# Fitting a helical minibinder to a Ferrovum transcriptional regulator

The surface covered by this 66-residue minibinder lies on a transcriptional regulator from Ferrovum, whose sequence here may represent a single domain. It consists mainly of a helix near the amino terminus and a loop from later in the chain, and it mixes nonpolar side chains with polar and charged groups.

Target sequence: MKPILLAYLRTLSVSQKDELAHACNTSIGYIRKACSKGQLLSPERCVLIEQISQGVVTRKDLRPDDWHLIWPEKKQDWSMPLTQGSTN

Starting binder: QDEDEDELIRILRSYIRKLRKYSETDPQARNLYRYLAERIDESDKDTLIVHITIARRILAKAEKNQ

All structures and binding changes described here come from computational prediction, not from laboratory measurement.

At the start, binder helix 2 lies against target Arg10 and Thr11. Helix 3 covers target Pro3, Ile4, Ala7, Tyr8 and Val56, and also reaches Gln54 and Asp61. Each step applies mutations to the best binder so far, called the incumbent, and they are carried forward only if the variant ranks higher.

## The polar rim

Step 1 is Asn31Ser+Lys61Ser. Binder Asn31 rests on target Thr11 and hydrogen bonds to its backbone, while Lys61 lies against target Gln54 and Val56. If the binder takes on both mutations, its engagement is predicted to be impaired. Ser31 still touches target Thr11 but loses the bond, and Ser61 has no stable contact. Serine is probably too short at one or both sites.

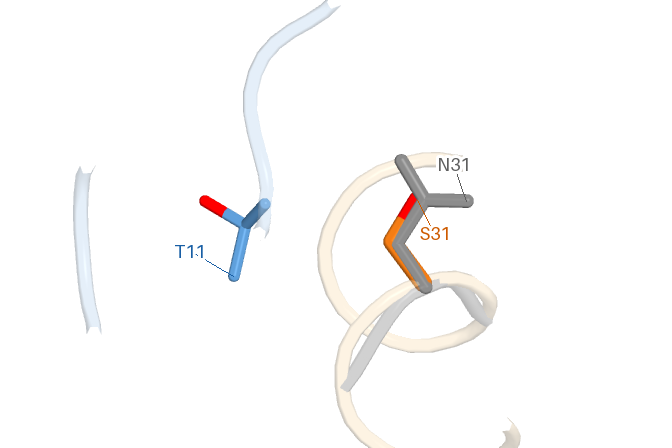
Asn31Ser beside target Thr11, with the old binder overlaid on the new pose, the old side chain gray, the new one orange and the target blue. Only one of the repeated predictions is pictured each time, with dashes for its possible hydrogen bonds; the discussion ignores those that don't recur across predictions.

Step 2, Tyr35Glu+Lys61Tyr, changes the same lysine and a tyrosine that rests on target Arg10. The variant is predicted to perform worse than the incumbent. Glu35 forms a salt bridge with target Arg10 and Tyr61 a hydrogen bond with target Gln54, but Gln28 leaves target Thr11 and Thr53 leaves target Ile4. The new polar contacts apparently fail to repay the losses.

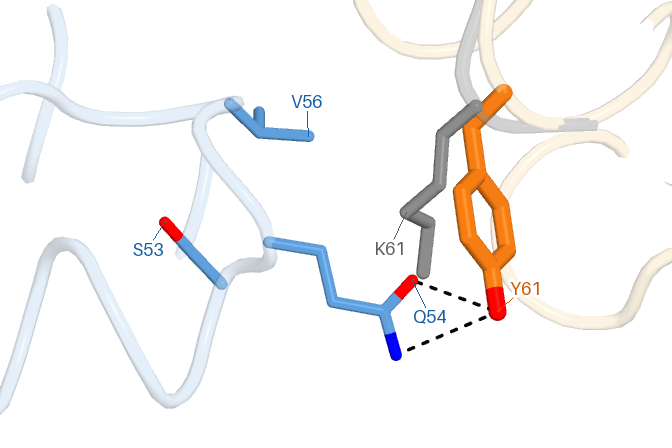
Lys61Tyr with target Ser53, Gln54 and Val56.

Step 3 examines His51Tyr+Lys61Arg. Binder His51 only grazes target Arg10, and Lys61 lies against target Gln54 and Val56. The predicted call is enhanced binding, and the variant becomes the incumbent. Tyr51 meets target Ala7 and hydrogen bonds to its backbone, while Arg61 stays on target Gln54. Helix 2 also changes partners, giving up its hydrogen bonds to target Thr11: Gln28 now bonds to target Tyr8 and the Ser53 backbone, and Asn31 to target Gln16. This wider anchoring may explain the gain, which cannot be assigned to either mutation alone.

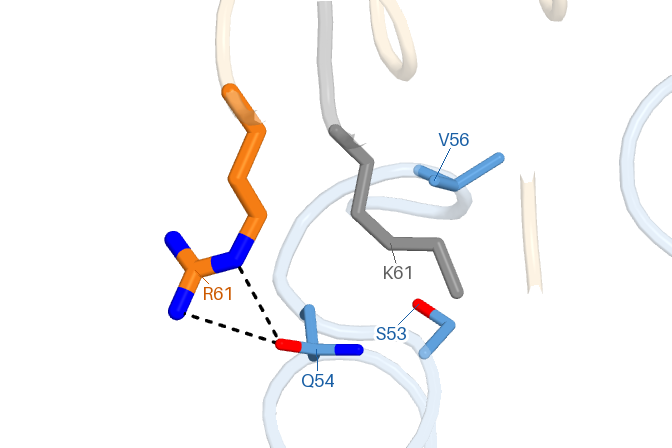
Lys61Arg with target Ser53, Gln54 and Val56.

Step 4 is Gln28Ile+Val50Leu. Besides making its new bonds, Gln28 touches target Gln54, and Val50 covers target Pro3 and Ile4. With these mutations, engagement is expected to be impaired. Leu50 reaches target Ala7 as well, but Tyr51 loses its bond there. Ile28 sits against target Ser53 and Gln54 with a side chain that cannot hydrogen bond, a plausible cause of the decline.

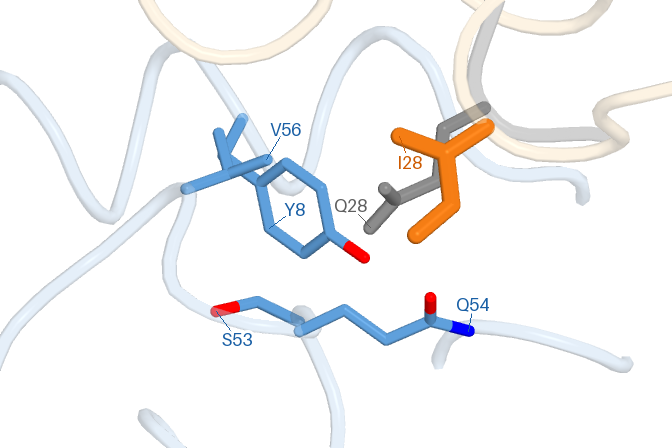
Gln28Ile with target Tyr8, Ser53, Gln54 and Val56.

Step 5, Gln28Asn+Ala37Ser, changes the same glutamine and an alanine with no regular target contact. The variant is predicted to perform on par with the incumbent and is not kept. Asn28 retains the bonds to target Tyr8 and Ser53 and touches Val56, while Ser37 stays off the target. A shorter amide seems able to do the same work.

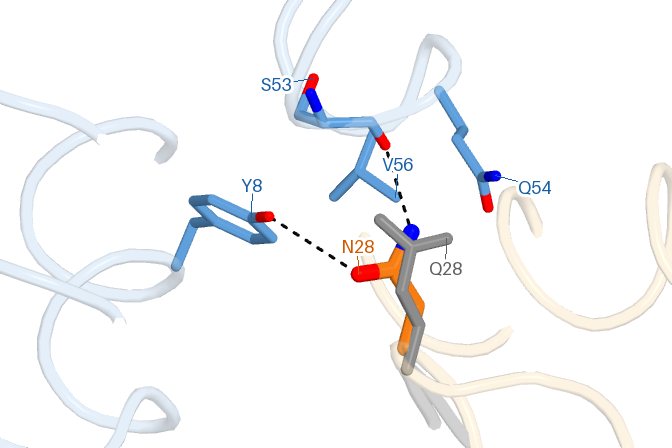
Gln28Asn with target Tyr8, Ser53, Gln54 and Val56.

## The target loop and its neighboring helix

Step 6 examines Gln28Ala+Leu32Gln+Arg34Gln+Arg57Met. Gln28 bonds to target Tyr8 and Ser53, Leu32 brushes target Thr11, and Arg34 has no lasting contact. Arg57 lies on target Val56, hydrogen bonds to its backbone and forms a salt bridge with target Asp61. The predicted call is greatly reduced binding. The binder can no longer be placed reliably, so its new contacts are unknown. Removing the polar groups at positions 28 and 57 is a likely cause, though four simultaneous mutations obscure the matter.

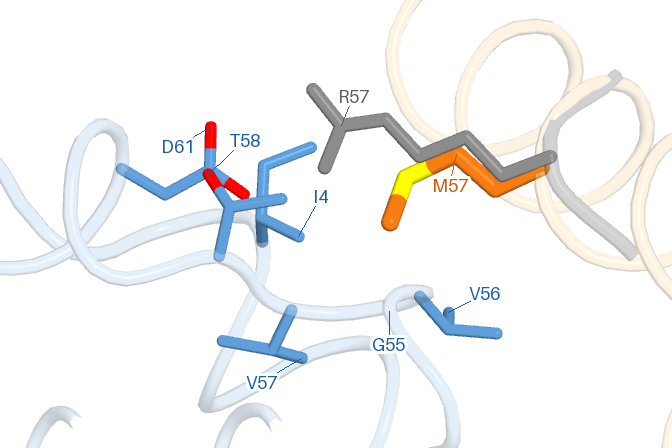
Arg57Met overlaid on the earlier design's pose, near target Ile4, Val56 and Asp61.

Step 7 is Asn31Gln+Tyr51Leu. Asn31 touches target Thr11 and bonds to Gln16, and Tyr51 bonds to the backbone of target Ala7. If the binder adopts the pair, its modelled engagement is impaired. Gln31 keeps the bond to target Gln16 and shifts onto Leu12, but Leu51 merely grazes target Thr11. Losing the tyrosine's contacts may outweigh the added packing of Leu32 on target Thr11 and Val50 on target Ala7.

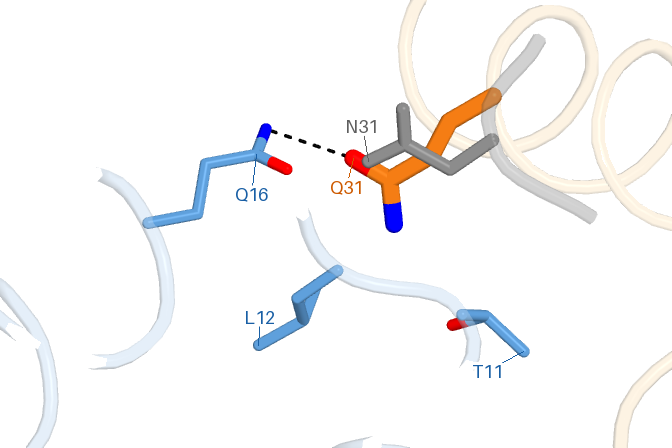
Asn31Gln with target Thr11, Leu12 and Gln16.

Step 8, Leu32His+Arg57Ser, replaces the leucine near target Thr11 and the arginine that holds target Val56 and Asp61. The variant is predicted to perform far worse than the incumbent. No dependable bound arrangement emerges. Serine has neither the reach nor the charge of arginine, which may be responsible, although His32 could contribute.

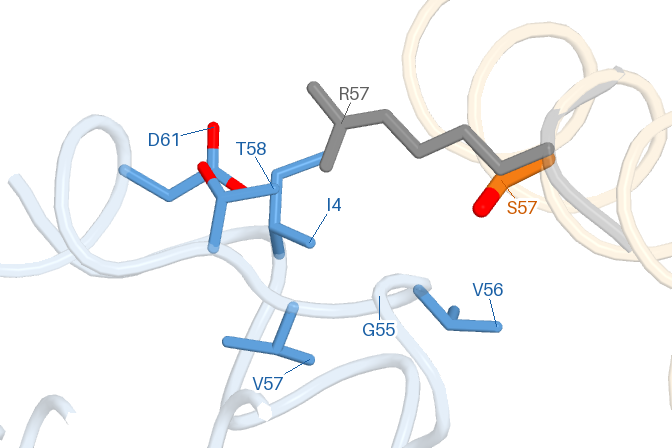
Arg57Ser overlaid on the earlier design's pose, near target Ile4, Val56 and Asp61.

Step 9 examines Gln28Val+Tyr35Phe. Gln28 bonds to target Tyr8 and Ser53, and Tyr35 rests on target Arg10 and Thr11. The predicted call is sharply reduced binding. Phe35 remains on target Arg10, but Val28 only skims target Thr11. Binder Asn31 and Tyr51 lose their hydrogen bonds, and Ile54 leaves target Tyr8. Such widespread losses suggest that the amide at position 28 helps seat both helices.

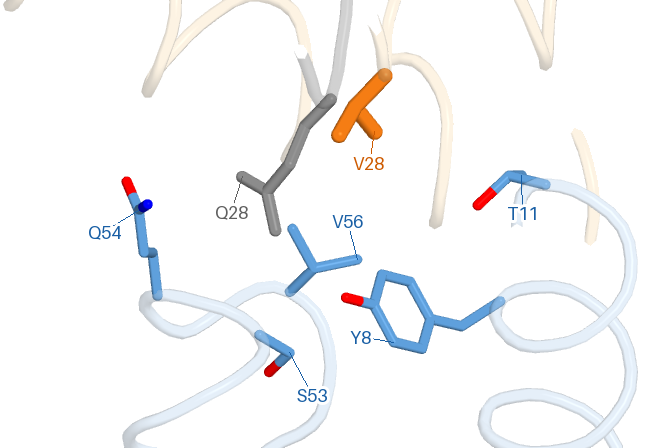
Gln28Val with target Tyr8, Thr11, Ser53, Gln54 and Val56.

Step 10 is Val50Leu+Arg57Ile, changing the valine over target Pro3 and Ile4 and the arginine at target Val56 and Asp61. With this pair, engagement is expected to be severely impaired. The modelled complex is too uncertain to read for contacts. The isoleucine side chain can make neither a salt bridge nor a hydrogen bond, which again points toward position 57.

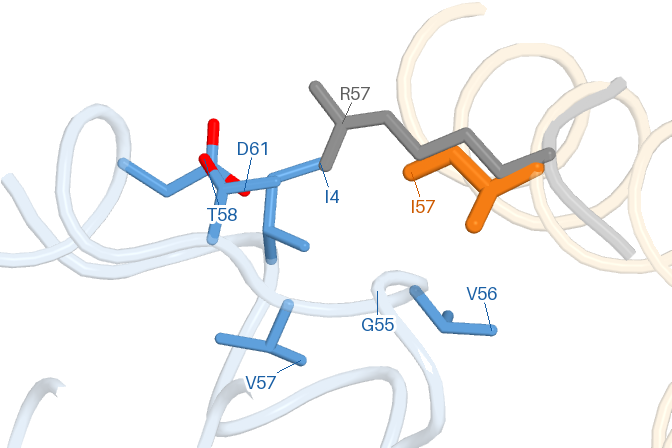
Arg57Ile overlaid on the earlier design's pose, near target Ile4, Val56 and Asp61.

## The nonpolar center and its borders

Step 11 is Pro27Gln+Gln28Asn+Asp46Glu+Ile54Met. Pro27 and Asp46 lack stable contacts, Gln28 bonds to target Tyr8 and Ser53, and Ile54 sits among target Ile4, Ala7, Tyr8 and Val56. The variant is predicted to perform better than the incumbent and replaces it. Met54 has the same neighbors, and Asn28 bonds to the target Ser53 backbone and touches Val56. Gln27 and Glu46 graze target Gln16 and Pro3, respectively. The hydrogen bonds to target Tyr8 and Ala7 disappear, so the contacts do not explain the gain. Flexible methionine might fit the patch better, but no variant isolates it.

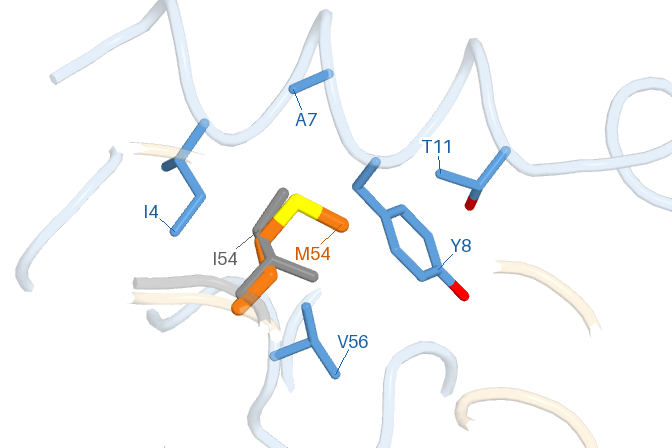
Ile54Met with target Ile4, Ala7, Tyr8, Thr11 and Val56.

Step 12 examines Tyr35Phe+Arg57Gln. The tyrosine lies on target Arg10 and Thr11, and the arginine still holds target Val56 and Asp61. The predicted call is much weaker binding. Phe35 preserves the ring's contacts, whereas Gln57 hardly reaches target Ile4 and Val56. The lost salt bridge and backbone bond are the likely cost, suggesting that polarity alone is insufficient here.

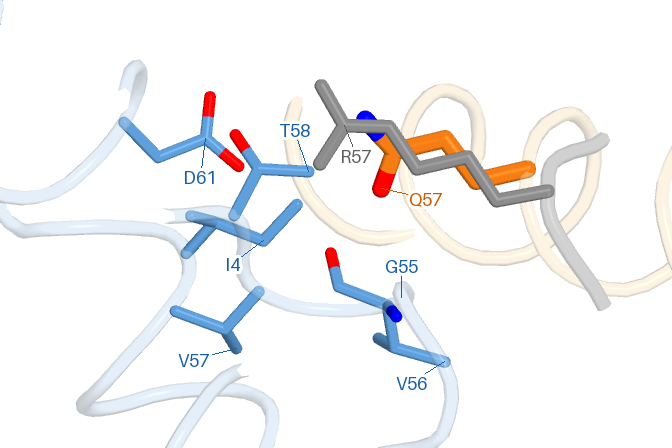
Arg57Gln near target Ile4, Val56 and Asp61.

Step 13, Asn31Arg+Tyr35Phe, changes that tyrosine along with the asparagine that meets target Thr11 and Gln16. If the binder takes on both, its engagement is predicted to be preserved, so the incumbent stays. Arg31 moves to target Leu12, Phe35 keeps the tyrosine's partners, and Asn28 gains a bond to target Gln54. The hydroxyl at position 35 appears dispensable, which implicates the accompanying mutations in steps 9 and 12.

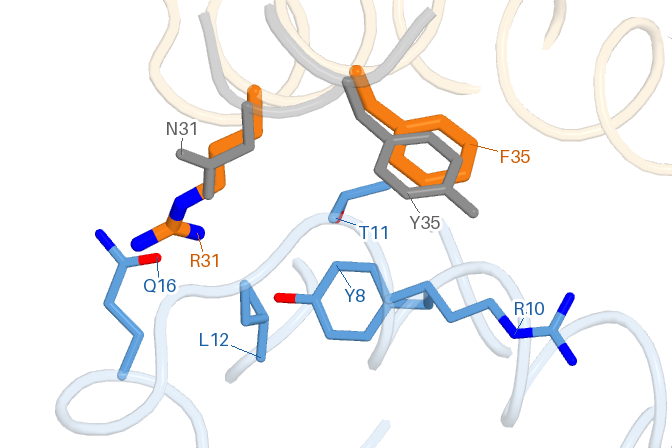
Asn31Arg+Tyr35Phe with target Tyr8, Arg10, Thr11, Leu12 and Gln16.

Step 14 is Val50Leu+Thr53Ile. Val50 covers target Pro3 and Ile4, and Thr53 lightly touches the latter. The variant is predicted to perform level with the incumbent and is set aside. Leu50 adds target Ala7, and Ile53 settles on target Ile4. This region seems to accept extra nonpolar bulk without rewarding it.

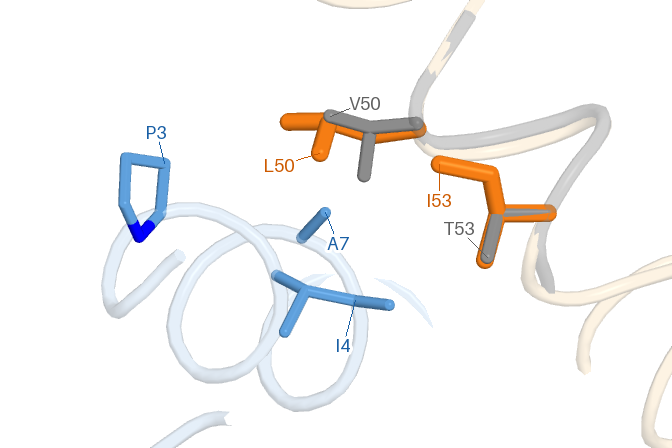
Val50Leu+Thr53Ile with target Pro3, Ile4 and Ala7.

Step 15 examines Ala37Ser+Glu63Arg, at positions with no persistent target contact. The predicted call is essentially unchanged binding, and the incumbent remains. Neither new side chain engages the target, which probably accounts for the result.

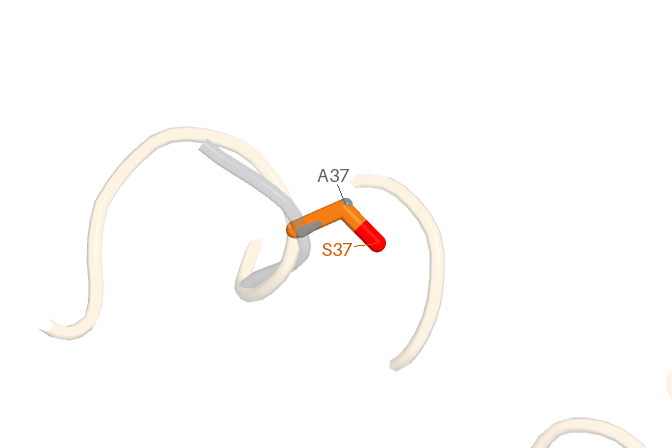
Ala37Ser, with the old binder overlaid on the new pose and no target residue near enough to draw.

Step 16 is Asn28Tyr+Arg57Lys. Asn28 bonds to the target Ser53 backbone and touches Val56, and Arg57 holds target Val56 and Asp61. With these mutations, engagement is expected to be greatly impaired. Yet Lys57 keeps both the backbone bond and the salt bridge. Tyr28 lies against target Tyr8, Ser53 and Gln54 and bonds to the Ile52 backbone instead of Ser53. These contacts do not readily explain so large a loss. The ring may fit poorly, or lysine may imperfectly mimic arginine's broad guanidinium group.

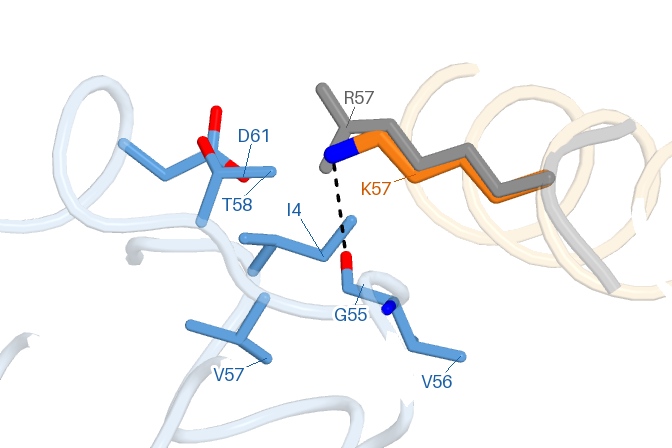
Arg57Lys near target Ile4, Val56 and Asp61.

## The target's amino terminus

Step 17 is Thr47Asp+Val50Leu. Thr47 has no stable contact, and Val50 covers target Pro3 and Ile4. The variant is predicted to outperform the incumbent and takes its place. Asp47 forms salt bridges with target Lys2 and Arg10, and Leu50 meets target Lys2, Ile4 and Ala7. That lysine also gains a salt bridge from binder Asp44 and packing from Glu46. Charge complementarity is the likely reason, since earlier variants containing Leu50 bring no gain, but the two mutations may cooperate.

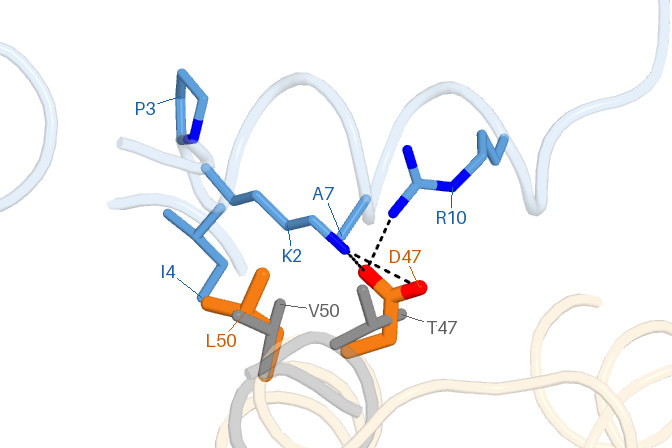
Thr47Asp+Val50Leu with target Lys2, Pro3, Ile4, Ala7 and Arg10.

Step 18 examines Glu46Arg+Ile58Tyr. Glu46 lies against target Lys2 and bonds to its backbone, and Ile58 rests on target Val56. The predicted call is greatly reduced binding. Arg46 loses contact, and Tyr58 only brushes target Gln54 and Val56. Asp44 loses its salt bridge, and Asn28 shifts from target Ser53 and Val56 to Ile52 and Gln54. Repulsion from target Lys2 and an oversized ring at position 58 could each contribute.

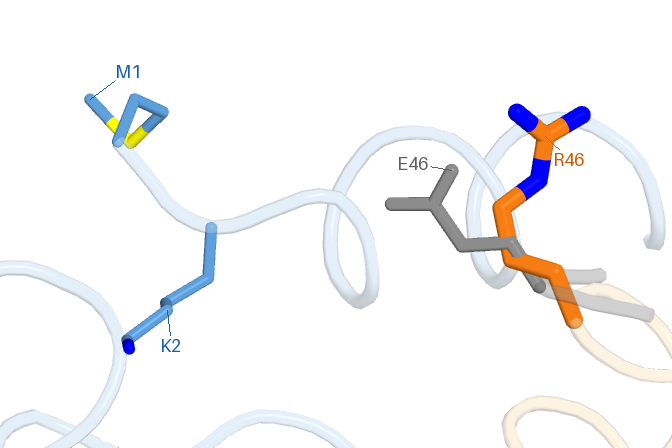
Glu46Arg with target Met1 and Lys2.

## The whole interface

The best design is the incumbent from step 17, which is predicted to bind far better than the start. It carries Pro27Gln+Gln28Asn+Asp46Glu+Thr47Asp+Val50Leu+His51Tyr+Ile54Met+Lys61Arg.

Final binder: QDEDEDELIRILRSYIRKLRKYSETDQNARNLYRYLAERIDESDKEDLILYITMARRILARAEKNQ

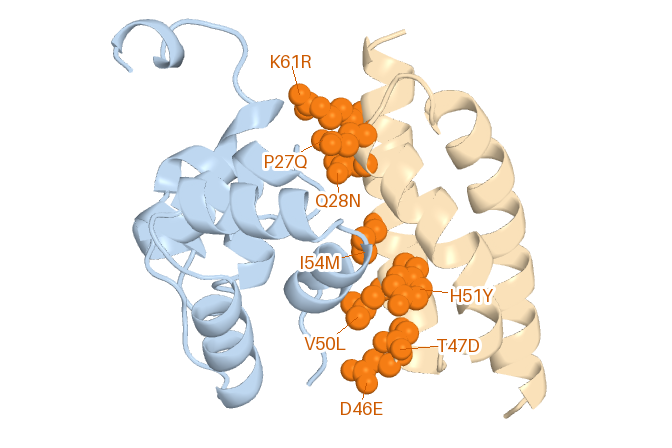
The final complex, with the target pale blue, the binder pale orange and side chains that differ from the start as orange spheres.

The predictions favor a nonpolar face on binder helix 3, where Leu50, Met54 and Ile58 cover target Ile4, Ala7, Tyr8 and Val56, bordered by well-matched polar groups. Arginine at binder position 57 joins target Asp61 and the Val56 backbone. Every variant replacing it fares far worse, although each carries other mutations. An amide at position 28 suits target Tyr8 and Ser53, and acidic residues at 44, 46 and 47 complement the patch formed by target Lys2 and Arg10. Binder Tyr51 and Arg61 are favored as a pair, while positions 31 and 53 appear more permissive and position 35 seems to accept tyrosine or phenylalanine.

The predictions argue against replacing binder Arg57, even with lysine, and against nonpolar or aromatic side chains at position 28. They also disfavor the combination of a positive charge at 46 with a bulky ring at 58.